# A minibinder at the surface of a flavin reductase

The target was a flavin reductase from Alphaproteobacteria.

Target sequence: MRRLASAVTVITAAHAGRRHGMTATAVTSVSSAPPSLLACINRAAGLHDPLVASGRFCINILYADQSEIAEAFGGKLPNDERFSVGAWAASAGGLPFLREAQASIFCDLDLVTPYGTHSVVIGRISDILVAGHVAPLLYQDGRYTVGLGDGIDWVVPI

Starting binder: REIVPASPEAFDQIDRIFAAAGGLLYTLVRRVLRRNGSDPIDIDALLDALSNYVRDYYDDDDDDDDDSDAAFLAFFAEFDFDFGFDFDDQ

The two are predicted to dock like this:
Amino acid sequence: MRRLASAVTVITAAHAGRRHGMTATAVTSVSSAPPSLLACINRAAGLHDPLVASGRFCINILYADQSEIAEAFGGKLPNDERFSVGAWAASAGGLPFLREAQASIFCDLDLVTPYGTHSVVIGRISDILVAGHVAPLLYQDGRYTVGLGDGIDWVVPI
Amino acid sequence: REIVPASPEAFDQIDRIFAAAGGLLYTLVRRVLRRNGSDPIDIDALLDALSNYVRDYYDDDDDDDDDSDAAFLAFFAEFDFDFGFDFDDQ
Repeated sequence: MRRLASAVTVITAAHAGRRHGMTATAVTSVSSAPPSLLACINRAAGLHDPLVASGRFCINILYADQSEIAEAFGGKLPNDERFSVGAWAASAGGLPFLREAQASIFCDLDLVTPYGTHSVVIGRISDILVAGHVAPLLYQDGRYTVGLGDGIDWVVPI
Repeated sequence: REIVPASPEAFDQIDRIFAAAGGLLYTLVRRVLRRNGSDPIDIDALLDALSNYVRDYYDDDDDDDDDSDAAFLAFFAEFDFDFGFDFDDQ
């Protein structure tokens, strides 16, 4: 029986000369025409208001061996120390992206719809950095698992 | 190694990652797109689909509770990362 899993991402934004980032699993692709994705972001998160204010963000899909980055950006470190973990570069406007991620997906904010404690955010994808080797970090039932290759039937506990 | 414009090939690579994980959001988004066939996605239809799915998932016994916000919030809490929520307010 196949169990549902989620790709572990770090959502990043830059605003007023500061970098922001937060680990998130409520992220998915939407459509290829136009290229778009969706994220659900807790409105209390420090990333939320800067992301909305700047109108640009990056989705960094982590590799299976990058759980330390997931932890740092998941609340283990304060925001201003998070970017010391991982090899971060800056794109236009200082938008951080993880150079060695499984993928970095650059987005223009298209839509923000508040709903209770969260906002549903639609991003229009402008640019992508994606590695050819596929081994994303997954999260399922409170545990990390790993995706291997382009296979459809991966869920391998770490 | 290069940042490239979002070509169909580049998008397809990231789409495969989300599809292979089989996450609930990917599935619900696909259902909305198949039904409406619209680009960009109809956000009201998506929110309706999420609300209906959450209601059916959390209570199979014809729940008439109109507090759909509470069920929706409980649904999203399952996706919040549990290493520690970032309360670092600006």

All structures and binding effects described here were predicted by computation, not measured in a laboratory.

## The binder's later helices and tail

The first design changed the binder's phenylalanine 76 to isoleucine, phenylalanine 79 to tyrosine and phenylalanine 83 to leucine. From the fourth helix, Phe76 had rested against the target's Cys40 and His118, while Phe79 met Ala26 and made a backbone hydrogen bond to Thr25. Phe83, in the tail, had covered the target's Ala70, Glu71 and Tyr144. The modelled interface held level, and the starting binder remained the running best. Ile76 and Tyr79 kept the old contacts. Leu83 found no steady partner, a loss perhaps offset by new packing from the third helix.

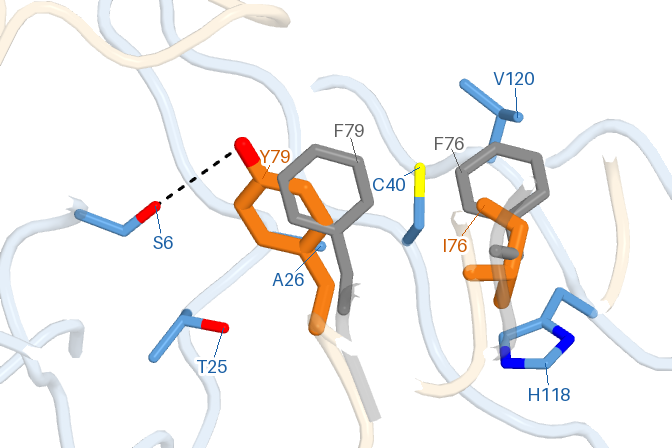
Replacements at binder positions 76 and 79 near the target's Thr25, Ala26, Cys40 and His118, with old side chains gray, new ones orange and target residues blue. Only one of the repeated predictions is pictured each time, with dashes for its possible hydrogen bonds; the text follows the consensus of the predictions, so the two can differ.

Next, aspartate 15 went to lysine, leucine 46 to tyrosine and aspartate 82 to phenylalanine. Asp15, in the first helix, had hydrogen-bonded to the target's Ser29, and Asp82 to its Tyr139, while Leu46 only grazed its Leu38. The modelled interface deteriorated. Lys15 bonded to the target's Ser32 instead, Tyr46 packed against Leu38, and Phe82 merely brushed Gly74. The lost aspartate hydrogen bonds may have outweighed the added packing.

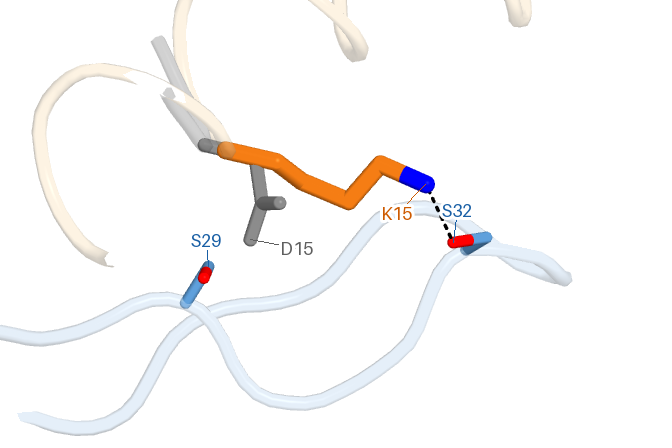
Aspartate 15 to lysine, with the target's Ser29 and Ser32.

Another design combined glycine 22 to aspartate, leucine 46 to glycine and phenylalanine 83 to leucine. Gly22 had skimmed the target's Leu4 and Ala5, Leu46 its Leu38, and Phe83 had covered Ala70, Glu71 and Tyr144. Here the modelled interface deteriorated. Asp22 gained nothing, and Gly46 and Leu83 had no steady contacts. Since Leu83 had been tolerated earlier, the other replacements were likelier causes; glycine, for instance, tends to destabilize a helix.

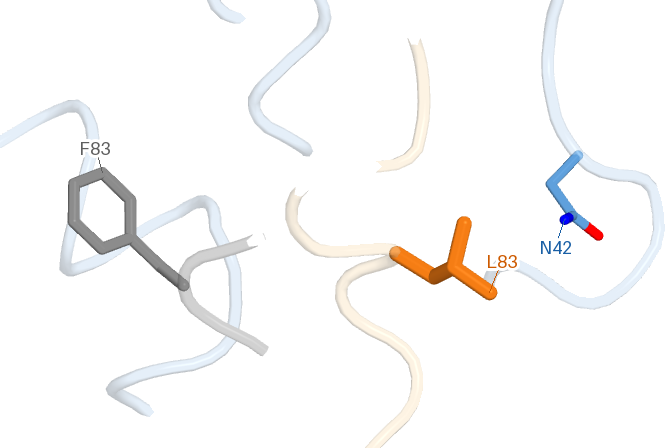
Phenylalanine 83 to leucine near the target's Asn42, with the old binder overlaid on the new pose.

## The two ends of the binder

Isoleucine 3 to arginine came with phenylalanine 81 to proline and glycine 84 to alanine. Ile3, in the binder's opening strand, had lain on the target's Phe97, Phe106, Asp127 and Leu129. Phe81 had touched the target's Val8, Thr23, Thr25, Tyr139 and Tyr144, and Gly84 had grazed Gly75. The modelled interface improved, and this design became the running best. Arg3 gave up Phe97 but formed a salt bridge with Asp127, and the binder's Arg1 gained a hydrogen bond to the backbone of the target's Leu98. Pro81 retained Thr23, Thr25 and Tyr139, while Ala84 made no lasting contact. Charge pairing and a stiffer tail were both plausible explanations.

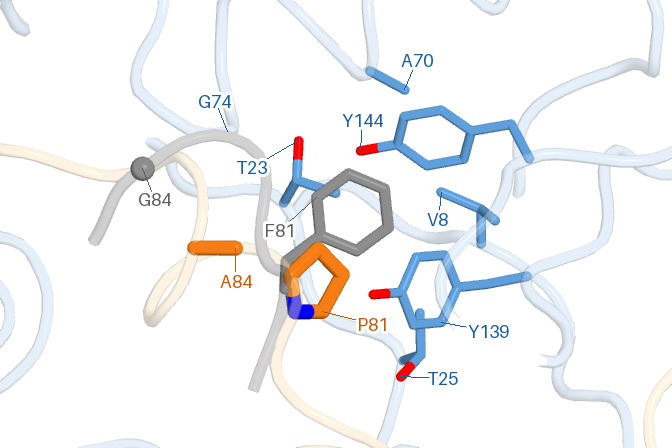
Phenylalanine 81 to proline and glycine 84 to alanine, with target residues including Thr23, Thr25, Tyr139 and Tyr144.

On that background, arginine 1 went to lysine, isoleucine 41 to histidine and phenylalanine 85 to glutamine. Arg1 had hydrogen-bonded to the target's backbone at Leu98, Arg99 and Ala101, and packed along Leu129 to Ala131. Ile41 had met the target's Val30, and Phe85 its Gly74. The result was a deterioration of the modelled interface. Lys1 lost the hydrogen bonds, Gln85 lost Gly74, and His41 moved to the target's Pro34, Asp110 and Leu111. Lysine kept the charge but apparently could not reproduce the bonding of arginine's flat guanidinium group.

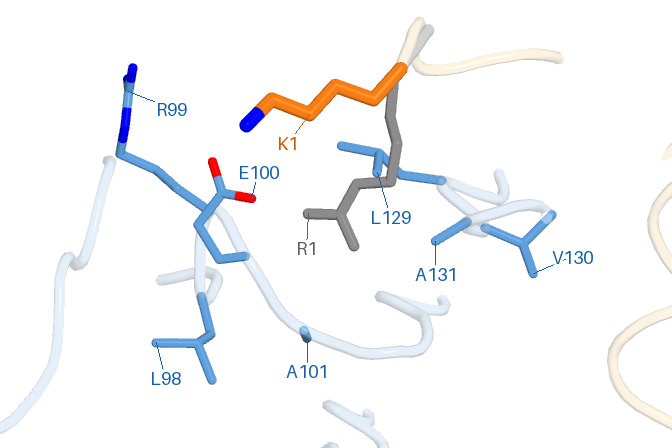
Arginine 1 to lysine, with the target's Leu98 to Ala101 and Leu129 to Ala131.

A further design took arginine 1 to methionine, phenylalanine 72 to glutamate and phenylalanine 76 to serine. Arg1 had bonded to the target's backbone around Arg99. Phe72 had covered the target's Tyr115, Gly116 and Thr117, and Phe76 its Cys40, Tyr115 and His118. The modelled interface deteriorated, and the binder shifted position. Met1 kept only packing, Glu72 disengaged, and Ser76 scarcely reached His118. Polar side chains probably deprived the fourth helix of its hydrophobic footing.

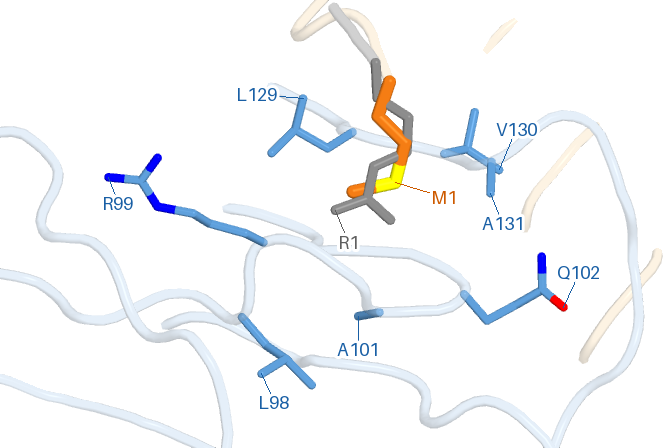
Arginine 1 to methionine, with target residues including Leu98, Arg99 and Leu129.

## The binder's opening strand and first helix

Alanine 20 to methionine was paired with glycine 22 to isoleucine and phenylalanine 76 to tyrosine. Ala20, in the first helix, had touched the target's Trp154, Gly22 had skimmed its Leu4 and Ala5, and Phe76 had met Cys40, Tyr115 and His118. The modelled interface deteriorated sharply. Met20 reached the target's Val134, Pro136 and Gly147 instead, Ile22 added nothing, and Tyr76 kept only Cys40. The binder's Gly23 also lost its backbone bond to the target's Ala5, suggesting that extra bulk had disturbed the loop after the helix.

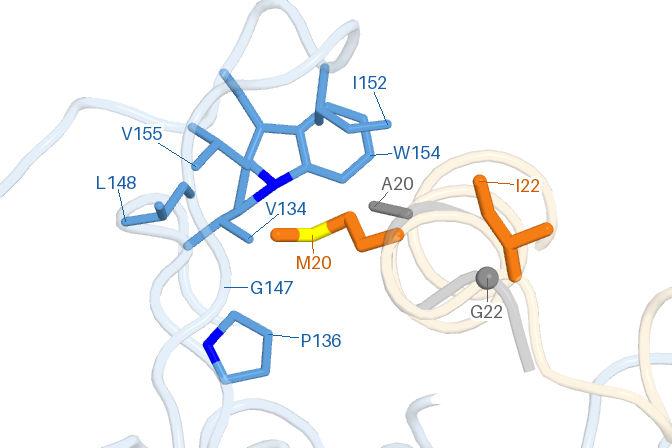
Alanine 20 to methionine and glycine 22 to isoleucine, with target residues including Val134, Pro136, Gly147 and Trp154.

The next replacements were arginine 1 to tyrosine, glutamate 2 to asparagine and aspartate 89 to glutamate. Arg1 had bonded to the target's backbone around Arg99, whereas Glu2 only brushed its Ile128 and Leu129, and Asp89 its Gly46. Together they caused the modelled interface to deteriorate. Tyr1 touched Leu129 alone, Asn2 stayed marginal and Glu89 had no steady partner. The ring seemed a poor substitute for arginine's hydrogen bonds.

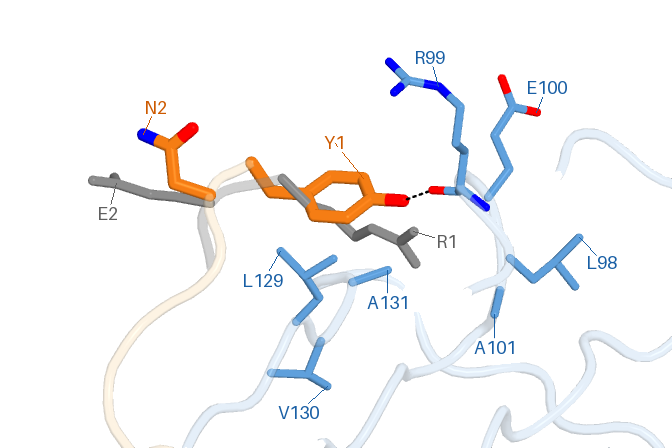
Arginine 1 to tyrosine and glutamate 2 to asparagine, with target residues including Leu98, Arg99 and Leu129.

Valine 4 then went to threonine, alanine 21 to glycine and aspartate 86 to asparagine. Val4 had paired backbone to backbone with the target's Ile128, Ala21 had rested on its Ser6, and Asp86 had grazed Ala45 and Gly75. Deterioration of the modelled interface followed. Thr4 lost the strand pairing, Gly21 had only glancing contacts, and Asn86 had no steady ones. Loosening both the strand and the loop could have accounted for this.

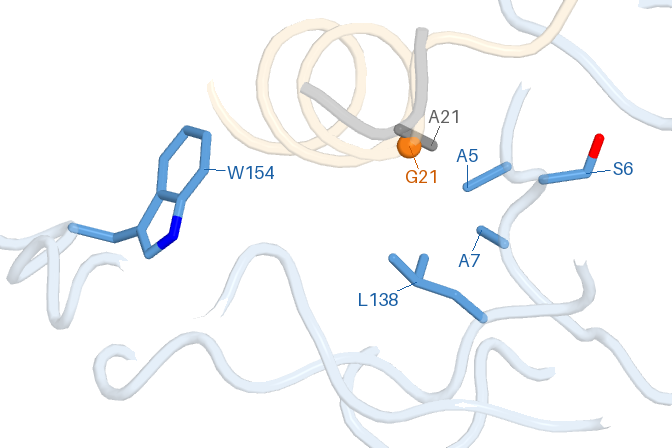
Alanine 21 to glycine, with target residues including Ala5, Ser6 and Leu138.

Arginine 1 to serine accompanied valine 4 to arginine and phenylalanine 72 to leucine. The old residues had held, respectively, the target's backbone around Arg99, its Ile128 backbone, and Tyr115 to Thr117. The modelled interface was essentially unchanged. Ser1 made little contact, but Arg4 preserved the strand pairing and Leu72 still covered Tyr115 and Gly116. Arg1 was therefore dispensable in this combination, perhaps helped by a new hydrogen bond from the binder's Asp39 to the target's Ser31.

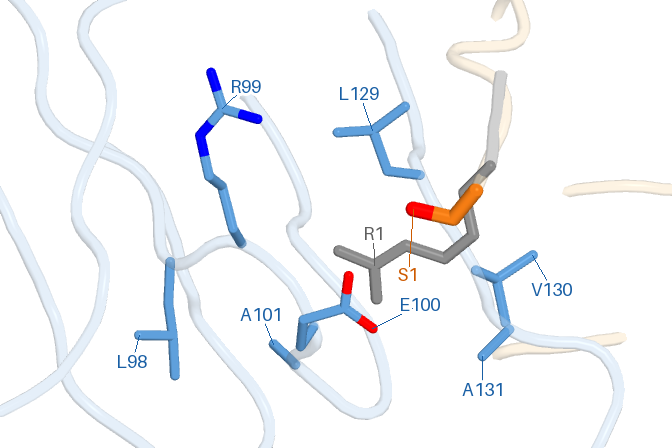
Arginine 1 to serine, with the target's Leu98 to Ala101 and Leu129 to Ala131.

Another design changed arginine 1 to phenylalanine, glutamate 2 to alanine and phenylalanine 76 to methionine. Arg1 had bonded around the target's Arg99, Glu2 had brushed its Ile128 and Leu129, and Phe76 had spanned Cys40, Tyr115 and His118. This time the modelled interface deteriorated. Phe1 packed against Leu129 and Ala131 without hydrogen bonds, Ala2 remained peripheral, and Met76 kept just His118. Hydrophobic character alone appeared insufficient at positions 1 and 76.

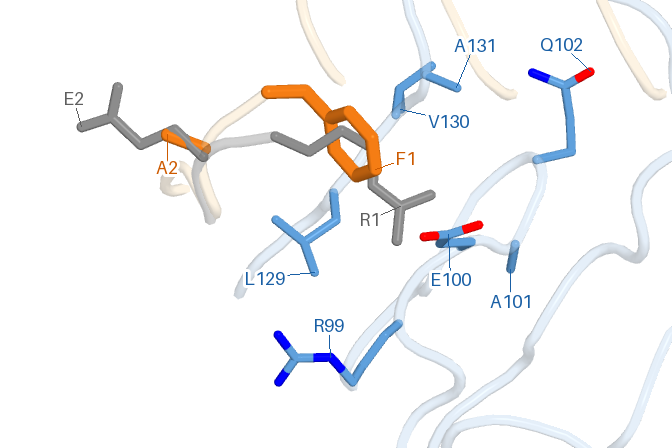
Arginine 1 to phenylalanine and glutamate 2 to alanine, with target residues including Arg99, Leu129 and Ala131.

## The binder's helices and connecting loops

Leucine 33 to valine was combined with phenylalanine 79 to lysine and aspartate 88 to serine. Leu33, in the second helix, had met the target's Val30, Phe79 its Thr25 and Ala26, and Asp88 had formed a salt bridge with its Arg82. The modelled interface deteriorated. The shorter Val33 hardly reached Val30, Lys79 only skimmed the target's Tyr139, and Ser88 lost the bridge. Any of these losses could have contributed.

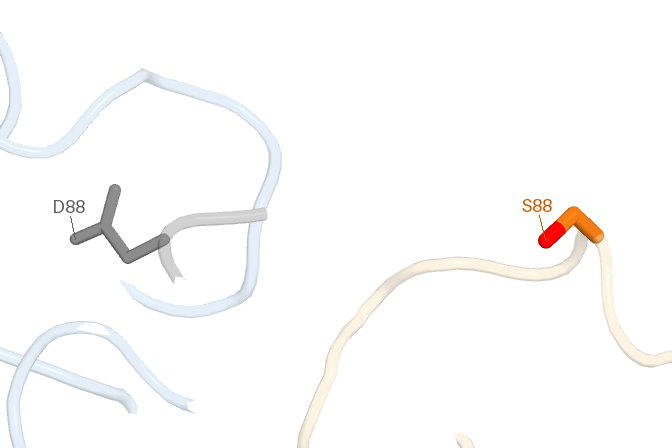
Aspartate 88 to serine, with the old binder overlaid on the new pose and no target residue near enough to draw.

Alanine 20 next went to asparagine, leucine 46 to phenylalanine and valine 54 to histidine. Ala20 had touched the target's Trp154; from the third helix, Leu46 had packed against its Leu38 and Val54 had grazed Tyr115. The modelled interface stayed about the same. Phe46 reached the target's Val120 as well as Leu38, possibly compensating for Asn20 and His54, which had no steady partners.

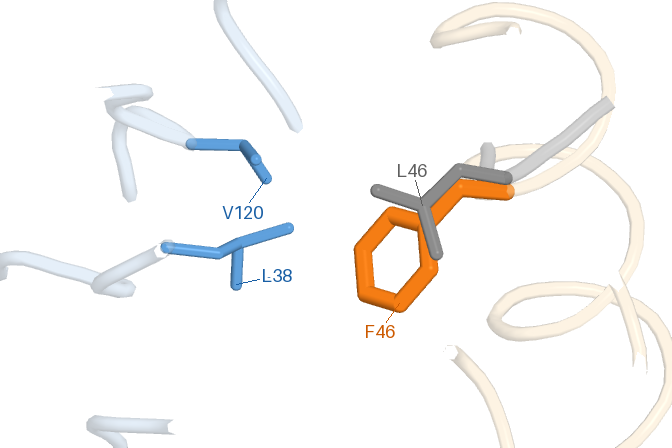
Leucine 46 to phenylalanine, with the target's Leu38 and Val120.

The following design took alanine 21 to glutamine, leucine 47 to threonine and aspartate 80 to asparagine. Ala21 had rested on the target's Ser6, Leu47 had covered its Thr113, Tyr115 and Val120, and Asp80 had brushed Thr25. With these replacements the modelled interface deteriorated. Gln21 moved to the target's Leu138, Asn80 stayed marginal, and Thr47 retained only Val120. The binder's Leu50 and Ser51 also lost contacts with Tyr115, so a short polar residue at 47 may have unseated the third helix.

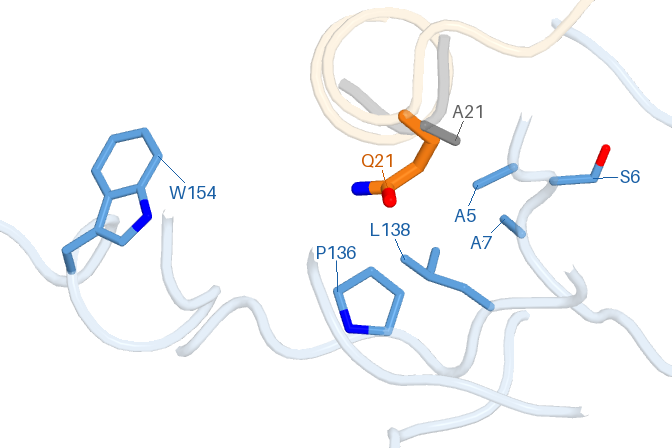
Alanine 21 to glutamine, with target residues including Ser6 and Leu138.

Valine 4 to leucine came with glycine 22 to proline and glycine 23 to serine. Val4 had made a backbone bond with the target's Ile128 and Gly23 with its Ala5, while Gly22 skimmed Leu4 and Ala5. The modelled interface improved, making this the running best. Leu4 kept its bond and added packing against Ile128, and the binder's Glu2 extended the strand pairing to the target's Val130. Pro22 stayed peripheral, and Ser23 traded the Ala5 bond for contact with Ser6. Better strand pairing and a less flexible loop may both have helped.

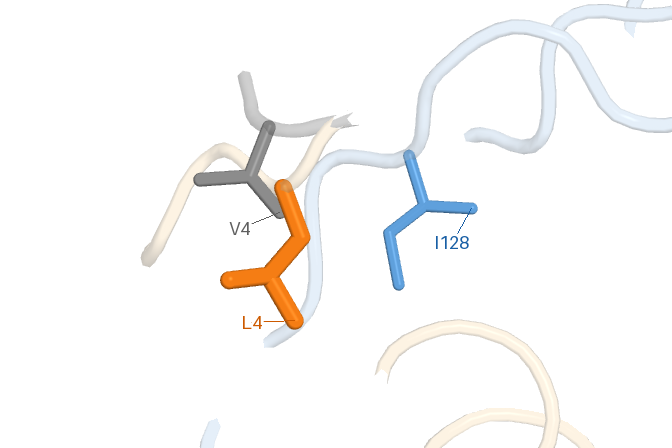
Valine 4 to leucine, with the target's Ile128.

From there, glutamate 2 went to arginine, leucine 47 to methionine and phenylalanine 72 to leucine. Glu2 had paired with the target's Val130, Leu47 had covered its Tyr115 and Val120, and Phe72 had lain along Tyr115 to Thr117. There was little change in the modelled interface. Arg2 kept the backbone bond despite the reversed charge, Met47 added Thr113, and Leu72 held only Tyr115. Preserved pairing and hydrophobic cover apparently sufficed.

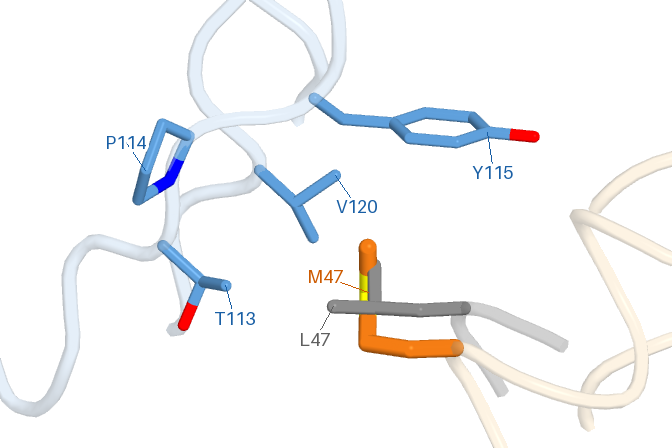
Leucine 47 to methionine, with the target's Thr113, Pro114, Tyr115 and Val120.

Aspartate 39 to glutamate was tried with leucine 47 to methionine and aspartate 86 to asparagine. Asp39 had hydrogen-bonded to the target's Ser31 and touched its Ala33, Leu47 had covered Tyr115 and Val120, and Asp86 had hovered near Ala44 to Gly46 and Arg82. The modelled interface deteriorated. Met47 kept its partners, Glu39 lost Ala33, and Asn86 had no steady contact. Both designs carrying Asn86 fared poorly, hinting that the tail's charge mattered, though the contacts did not settle the cause.

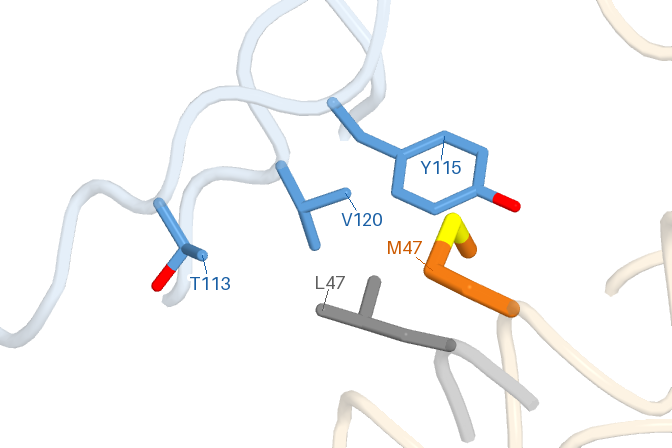
Leucine 47 to methionine, with the target's Thr113, Tyr115 and Val120.

## What the target favors

The best design overall carried Arg3, Leu4, Pro22, Ser23, Pro81 and Ala84, and its interface was predicted with confidence. These replacements arrived in groups, so none could be credited alone.

Final binder: RERLPASPEAFDQIDRIFAAAPSLLYTLVRRVLRRNGSDPIDIDALLDALSNYVRDYYDDDDDDDDDSDAAFLAFFAEFDPDFAFDFDDQ

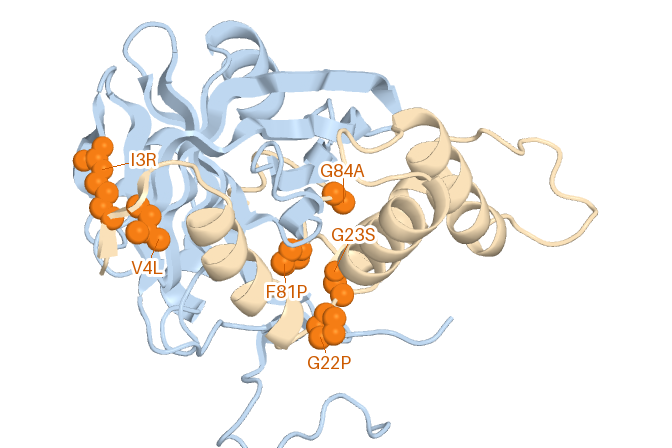
The final complex, with the target pale blue, the binder pale orange and side chains differing from the start as orange spheres.

The predictions favored a binder strand paired with the target's Ile128 and Val130, with Arg3 opposite the target's Asp127 and Leu4 against Ile128. At binder position 1, arginine supplied hydrogen bonds to the target's backbone; serine was tolerated once, but designs with lysine or large nonpolar residues did worse. The binder's Phe11, Ile14, Ile17 and Phe18, never varied, provided a hydrophobic face, with Asp15 bonding to the target's Ser29. The following loop did best with Ala21, Pro22 and Ser23.

Around the target's Tyr115, the predictions favored substantial hydrophobic side chains on the binder: leucine or methionine at 47, phenylalanine or leucine at 72, and phenylalanine or isoleucine at 76. An aromatic residue at 79 suited the target's Thr25 and Ala26. Changes to avoid, judging from these combined replacements, included polar residues at those hydrophobic positions, bulky hydrophobic ones at 20 and 22, and loss of the tail's aspartates at 82, 86 and 88.